A protein surface that mixes charged, polar and nonpolar groups across loops, strands and helix is already well served by water. A binder has to make up for the hydrogen bonds it displaces while fitting an uneven shape. That is the problem posed by this site on a bacterial HicA family toxin, part of a type II toxin-antitoxin system.

Target sequence: MPAITPKKILKFLRRKGFYISRQSGSHMILHHEKDATKRVTIPIHNKDLKQGTLTSILKQAGIEKKEIFKRQ

The binder is a 121-residue nanobody (VHH), which starts as: QVQLVESGGGLVQAGGSLRLSCAASGYLSKDYVVGWFRQAPGKEREGVAAMFLSDDEPLYADSVKGRFTISRDKGKNTVYLQMDSLKPEDTATYYCAARNISLPLSEWTQWGQGTQVTVSS

Predicted structure:
């Protein structure tokens, strides 16, 4: 699984219809523009996401890991 | 396995109110999200509200903000949808659903049978 930063996963999630709703301390909280039942929490830092954190983000977003490996 | 049962649907005049209940048969941990969905004939099912049990944050679709309120019992086994200022376009079958965020796919795996809400003009 390739390394990905919070900035890159945020860019990917924006293409999937998520937007920043608020910042809570060291995290961004994202909501979905068309699905009132989706919320994603992303840490704010410049390092690669730990694999467990990335997995959690994708689960919250309802996105399979292989979708982030597709050419952009 | 958690089983979900909706109640509180019915026929109501436009401008009226209804309170839907979603009773869970098992423990809903803080890893769960409970959502309310609705589906009118000929339309796709849509999410209208959700509550994240980790921090009790409610989320609402734009079409129901300010009119609908999701809440839960302190015992954490029942979630409510208070529906005020009802309009004919709110007519639908309402479903409660739950998902555990620890599952491999973040999908709604527990669904109630649905309760009908009909709003007459």
């Amino acid at each position: 699984m390739p390394a990905i930063t919070p900035k890159k996963i945020l860019k990917f999630l924006r293409r999937k219809g998520f937007y920043i709703s608020r910042q809570s301390g060291s995290h961004m909280i994202l909501h979905h523009e068309k699905d009132a039942t989706k919320r994603v929490t992303i840490p704010i830092h410049n390092k690669d996401l730990k694999q467990g954190t990335l997995t959690s983000i994708l689960k919250q977003a309802g996105i399979e890991k292989k979708e982030i490996f597709k050419r952009q | 396995q958690v089983q979900l049962v909706e109640s509180g649907g019915g026929l109501v005049q436009a401008g009226g109110s209804l309170r839907l209940s979603c009773a869970a048969s098992g423990y809903l941990s803080k890893d769960y999200v409970v959502g309310w969905f609705r589906q009118a004939p000929g339309k796709e099912r849509e999410g209208v509200a959700a509550m994240f049990l980790s921090d009790d944050e409610p989320l609402y679709a734009d079409s129901v903000k300010g009119r609908f309120t999701i809440s839960r019992d302190k015992g954490k086994n029942t979630v409510y949808l208070q529906m005020d200022s009802l309009k004919p376009e709110d007519t639908a079958t309402y479903y409660c659903a739950a998902r555990n965020i620890s599952l491999p796919l973040s999908e709604w795996t527990q669904w109630g049978q649905g309760t009908q809400v009909t709003v007459s003009s």

All structures and changes in binding come from a computational model that judges predicted interfaces; none is measured. Numbering is sequential along each chain, with no antibody scheme. Each design makes replacements in the baseline, the best binder so far, and is compared with it.

We begin with D55N, which removes a negative charge from CDR2. The starting nanobody has no reliable pose, so D55 has no assignable partner. D55N is predicted to weaken binding. The variant cannot be placed reliably either, leaving no contacts to explain the loss.

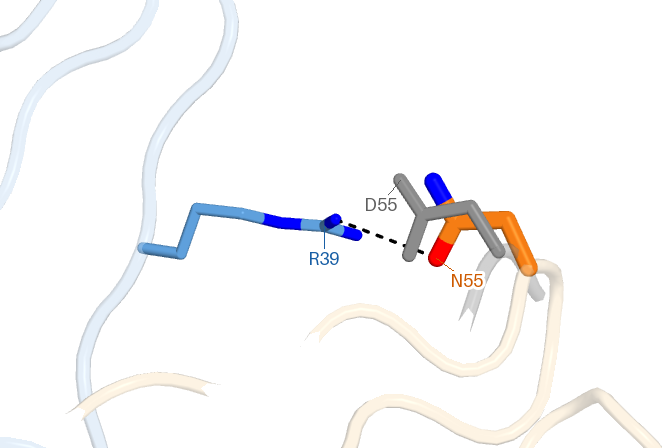
D55N near target R39, with the old side chain in gray, the new one in orange and the target in blue. Here and below, any dashes link polar atoms that lie close in one sampled model; some don't hold up in repeat predictions, and the text doesn't count them.

I101Q/L103F changes two CDR3 residues whose contacts are likewise unknown. Scored against the target, this variant shows a predicted gain in affinity, and it becomes the baseline. A credible pose now emerges, although Q101 has no consistent partner and F103 only grazes target K59. Such sparse contacts do not explain the gain, and neither replacement can be credited alone.

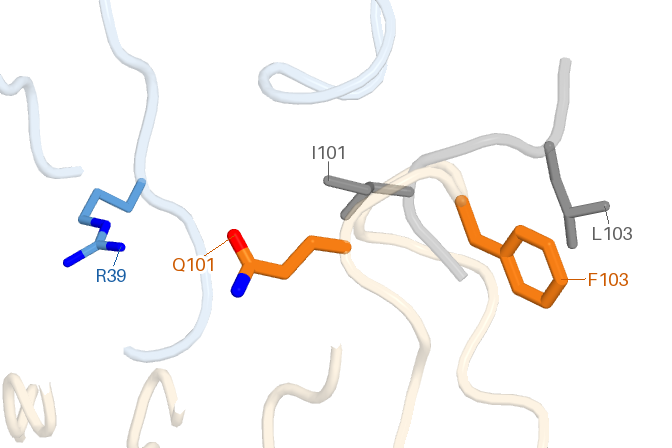
I101Q/L103F, shown with target R39.

In this baseline, D55 forms salt bridges with target R22 and R39, while F103 brushes target K59. The D55S/F103Y form performs far worse than the baseline in the model. Its pose is uncertain. Losing a carboxylate beside two arginines is a plausible cause, though the tyrosine may contribute.

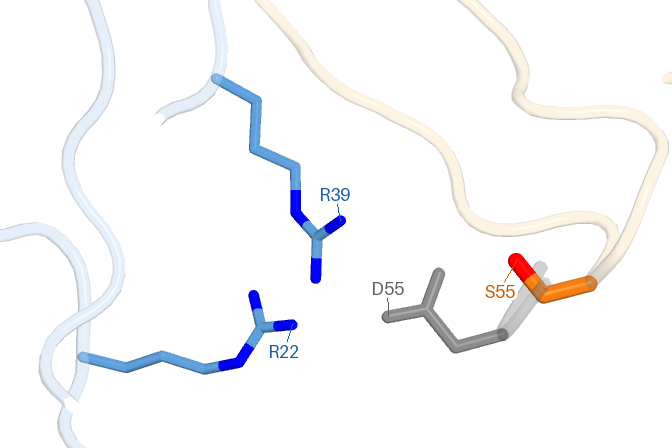
D55S, shown with target R22 and R39.

W108Q exchanges a bulky CDR3 indole, which rests on target T37, for a flexible amide. The variant seems, by prediction, to bind more strongly than the baseline, and is carried forward. Q108 makes only glancing contact with target K59, but the interface changes elsewhere. Binder G47 gains a backbone-to-backbone hydrogen bond with target A36, F52 meets target T37, and L105 meets target G62, while binder L59 leaves target A36. Removing the indole probably lets the target loop settle closer to the nanobody framework.

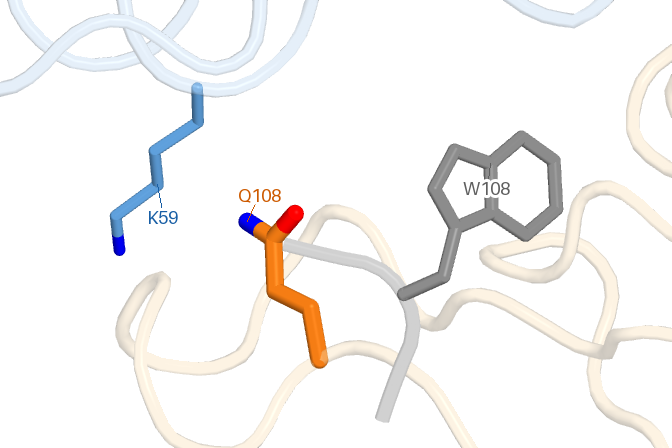
W108Q near target K59, with the old binder laid onto the new pose.

L105V shortens a CDR3 side chain lying against target G62, I63 and E64. The model classes this mutant as strongly affinity-enhancing, making it the new baseline. Valine keeps the same partners, while binder E57 stops packing against target R39. The contacts do not readily explain so large a gain; perhaps a compact, beta-branched side chain fits this loop with less strain.

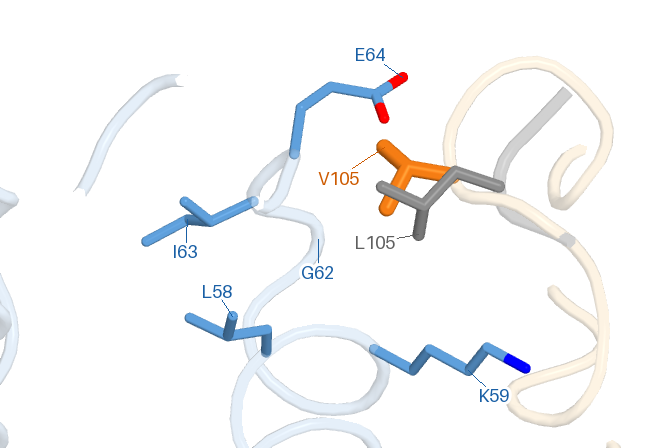
L105V among target L58, K59, G62, I63 and E64.

F52S removes a CDR2 ring that spans target T37 and R39. The replacement greatly weakens predicted binding. Serine still reaches R39 but loses T37. Binder G47 loses its backbone bonds to target K34 and A36, and A50 leaves target T37, although binder F37 and R99 gain packing along that stretch. The ring likely holds the target loop in position for backbone pairing.

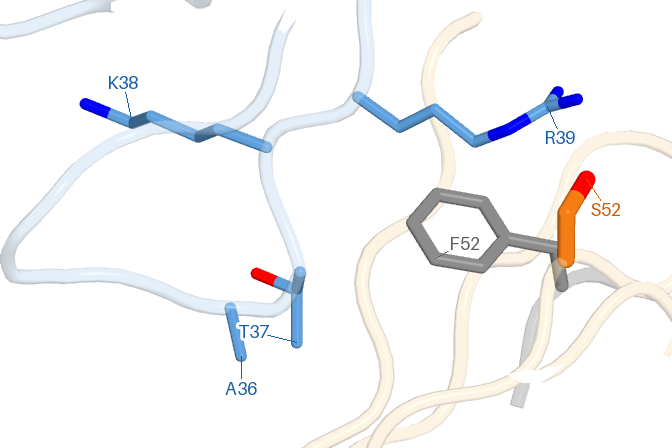
F52S beside target A36, T37, K38 and R39.

F52V/D55S replaces the same ring along with the aspartate that pairs with target R39. The computed result is a large loss in affinity. No dependable pose remains. Reduced packing and a lost charge pair could both matter, and this design cannot separate them.

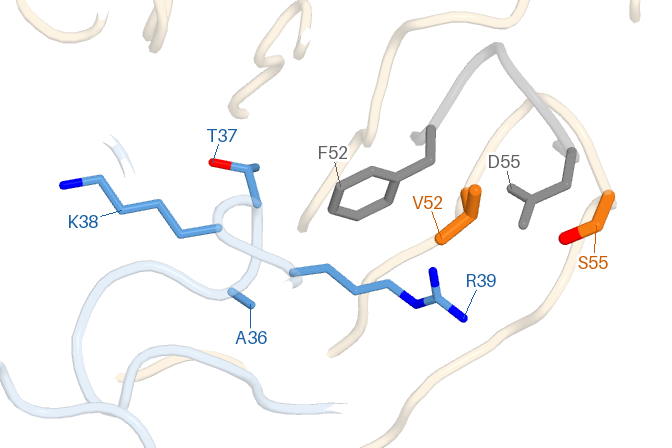
F52V/D55S beside target A36, T37, K38 and R39.

S54G removes a CDR2 side chain that just reaches target R39. Against the target, this form is expected to perform worse than the baseline. Glycine makes no persistent contact, and binder E57 regains packing with target R39. Since the serine touched so little, the cost may lie in added loop flexibility.

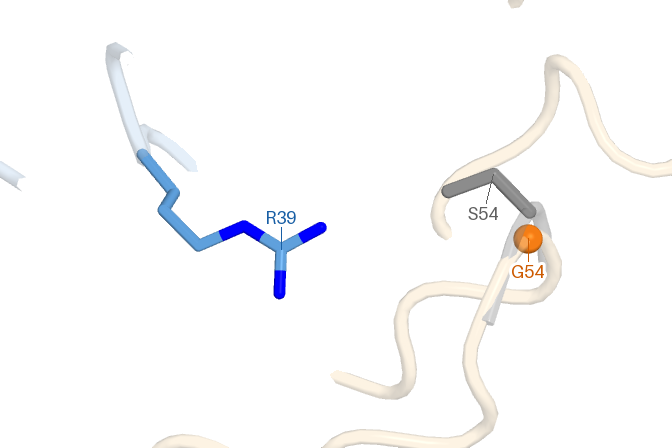
S54G, shown with target R39.

E57V/S102H alters two loops: E57 in CDR2 forms salt bridges with target R22 and R39, and S102 in CDR3 hydrogen-bonds through its backbone to target K59. In the model, the variant appears to bind far less strongly than the baseline. It has no trustworthy placement. Valine cannot complement the arginines, and histidine may crowd CDR3, so either could be responsible.

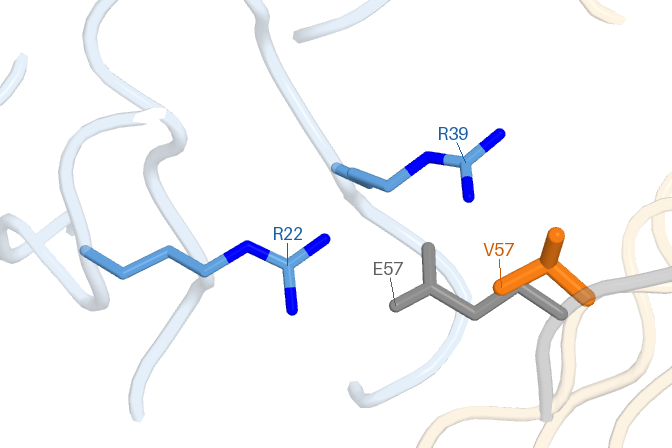
E57V, shown with target R22 and R39.

A50T adds a branch and a hydroxyl where a CDR2 methyl group sits against target A36 and T37. This mutant is computed to be strongly affinity-reducing. Threonine touches target A36 and hydrogen-bonds to its backbone, and binder F52, S54 and R99 gain contacts. However, binder G47 loses its backbone pairing and binder F37 leaves target D35. A new hydrogen bond can be a poor bargain if, as seems likely here, the added bulk displaces a well-seated loop.

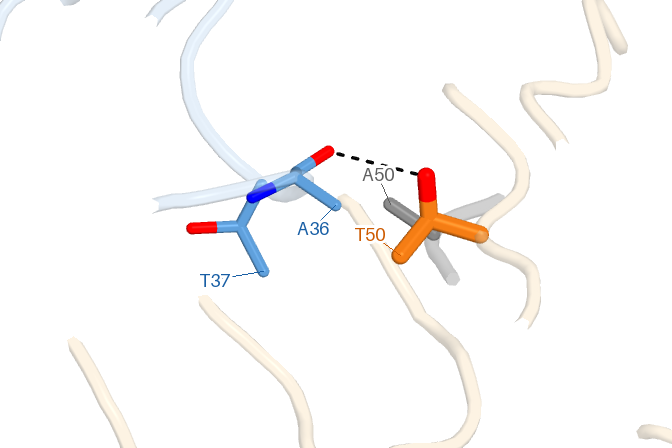
A50T beside target A36 and T37.

S106L puts a larger, nonpolar side chain where a CDR3 serine skims target E64. It weakens modelled binding. Leucine lies more fully against E64, but covering a carboxylate with hydrocarbon may hinder its hydration without supplying a polar partner.

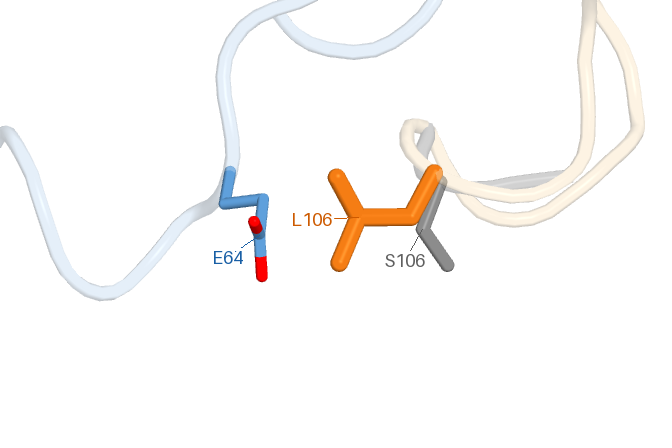
S106L, shown with target E64.

Q108F replaces a glutamine that, in the present baseline, hydrogen-bonds to the backbone of target K59. Assessed against the target, the variant shows a large predicted loss in affinity. Phenylalanine leans on target T37, as tryptophan did. Binder V33 loses target T37, binder F37 loses target D35, and G47 loses its bond to target K34, despite new contacts from binder E57, L59 and S106. Both aromatics tried here seem to obstruct the seating of this loop.

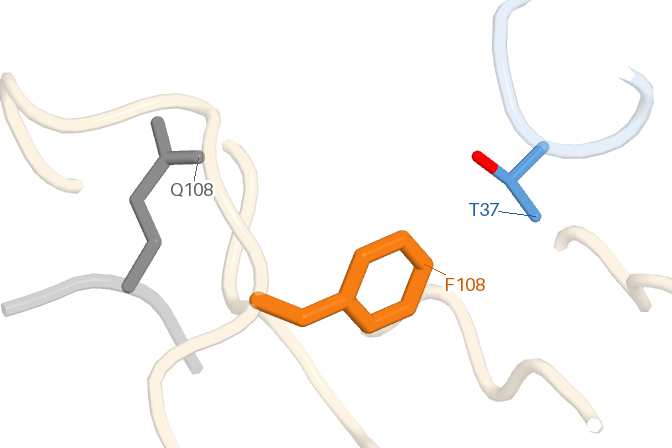
Q108F near target T37, with the old binder laid onto the new pose.

R99W/V105F brings two aromatics into CDR3. R99 hydrogen-bonds to the backbone of target T37, K59 and Q60, and V105 sits against target G62, I63 and E64. This form is predicted to perform far worse than the baseline. Its pose is unresolved. Tryptophan cannot reproduce arginine's spread of hydrogen-bond donors, and phenylalanine may be too large, but their shares of the loss are unknown.

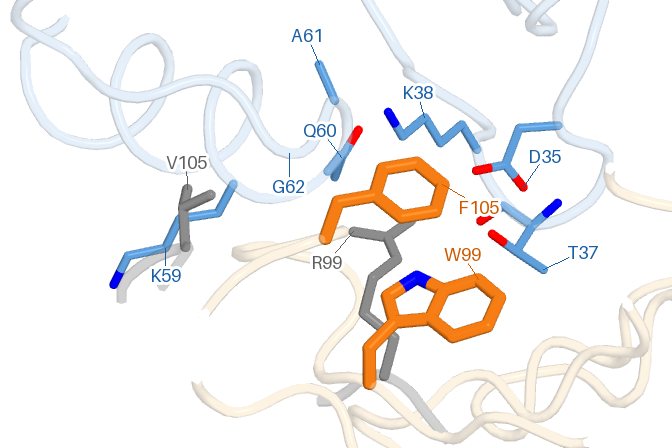
R99W/V105F laid onto the earlier design's pose, with target D35, T37, K38 and K59 through G62.

A50W/S54D changes the alanine against target A36 and T37 and the serine at the edge of target R39. The prediction suggests that this variant binds much less strongly than the baseline. No convincing pose is found. Given the result with threonine, crowding by tryptophan is a reasonable suspect, while the aspartate's own effect remains hidden.

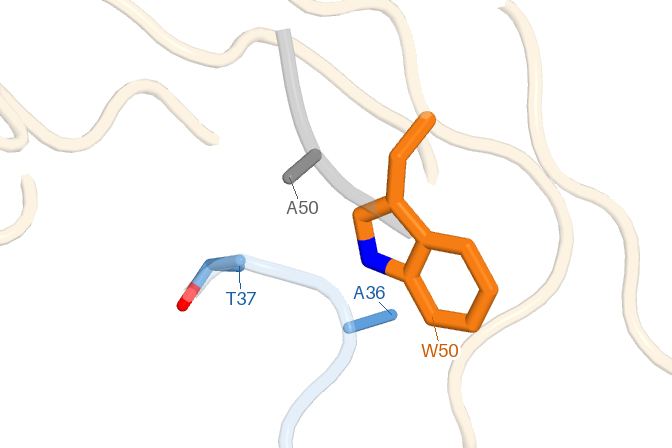
A50W beside target A36 and T37.

S102A/F103L removes a hydroxyl and restores the original leucine. Beforehand, the S102 backbone bonds to target K59, which F103 touches lightly. The model classes the pair as affinity-enhancing, and both replacements enter the baseline. The contacts persist, as a backbone bond needs no serine hydroxyl. They leave the gain unexplained, and neither replacement is tested alone.

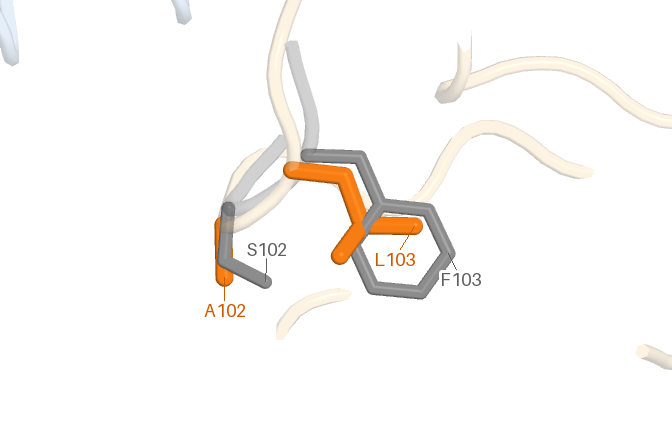
S102A/F103L, with no target residue close enough to be drawn.

G35Y places a large ring at a CDR1 glycine in faint contact with target T37. It sharply weakens predicted binding. The complex can no longer be modelled with confidence, suggesting that there is little room above this glycine.

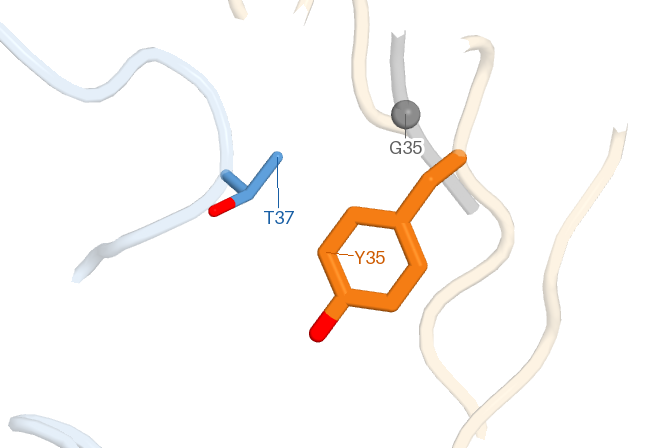
G35Y, shown with target T37.

G35D gives the same glycine, beside target T37, a shorter, charged side chain. The computed outcome is a large loss in affinity. Aspartate finds no lasting partner and the pose shifts, costing binder V33 its contact with target T37 and G47 its backbone pairing. With two such different residues faring badly, glycine's value is probably the space it leaves.

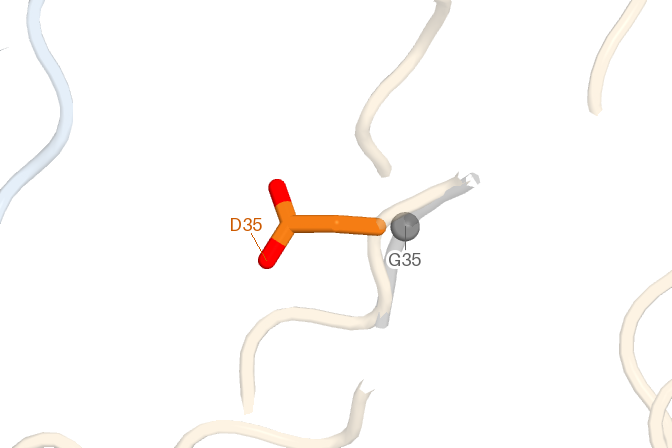
G35D, with the old binder laid onto the new pose and no target residue close enough to be drawn.

V105Y substitutes a phenol ring for the valine against target G62, I63 and E64. This form performs worse than the baseline in the prediction. Tyrosine keeps G62 and E64 but loses I63. Valine's advantage over both leucine and tyrosine suggests a shallow surface suited to a compact side chain.

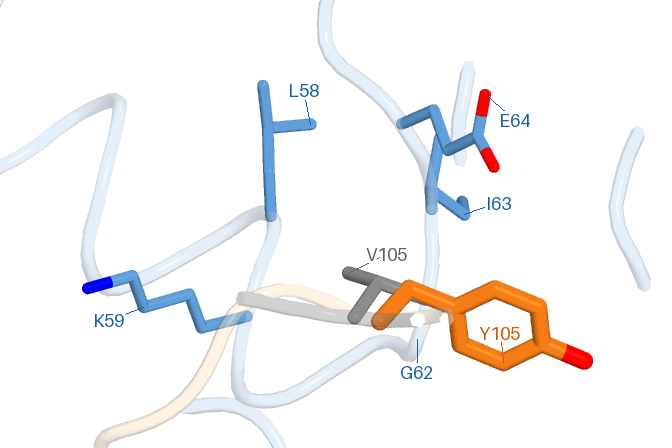
V105Y among target L58, K59, G62, I63 and E64.

The best design overall is I101Q/S102A/L105V/W108Q, with position 103 back at its starting leucine. It has a confidently modelled interface and is predicted to bind far better than the starting nanobody.

Final sequence: QVQLVESGGGLVQAGGSLRLSCAASGYLSKDYVVGWFRQAPGKEREGVAAMFLSDDEPLYADSVKGRFTISRDKGKNTVYLQMDSLKPEDTATYYCAARNQALPVSEQTQWGQGTQVTVSS

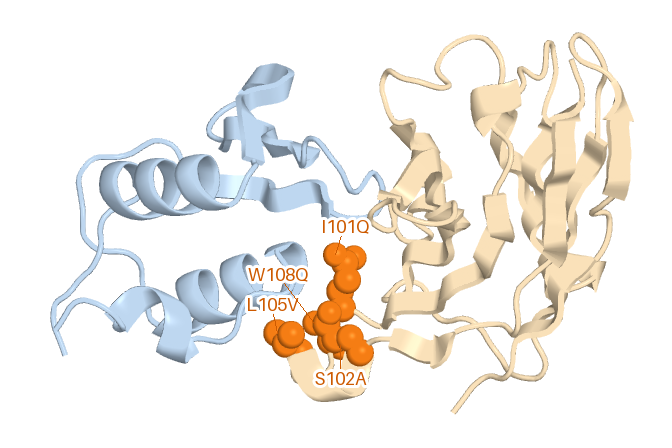
The whole final complex, with the target in pale blue, the binder in pale orange and side chains that differ from the start as orange spheres.

The predictions favor a binder that lets the target loop from K34 to T37 lie close enough to pair with the backbone of binder G47. Binder V33, F37, A50 and F52 provide the surrounding nonpolar surface. The preferred arrangement keeps glycine at 35, alanine at 50, an aromatic ring at 52, and glutamine rather than an aromatic at 108.

Beside this loop, the models pair target R22 and R39 with acidic binder residues at 55 and 57, although the evidence for those charges comes mostly from double replacements. Binder L59 lies against target H31 and R39, and serine is preferred to glycine at binder position 54. In CDR3, R99 and Q108 supply hydrogen bonds to the target backbone, the A102 backbone bonds to target K59, and a compact valine at 105 suits target G62 through E64.

The predictions disfavor added bulk at binder positions 35, 50, 105 and 108, loss of the ring at 52 or of the acids facing the arginines, and leucine at 106 beside target E64. Above all, they disfavor new contacts gained at the expense of the backbone pairing at binder G47.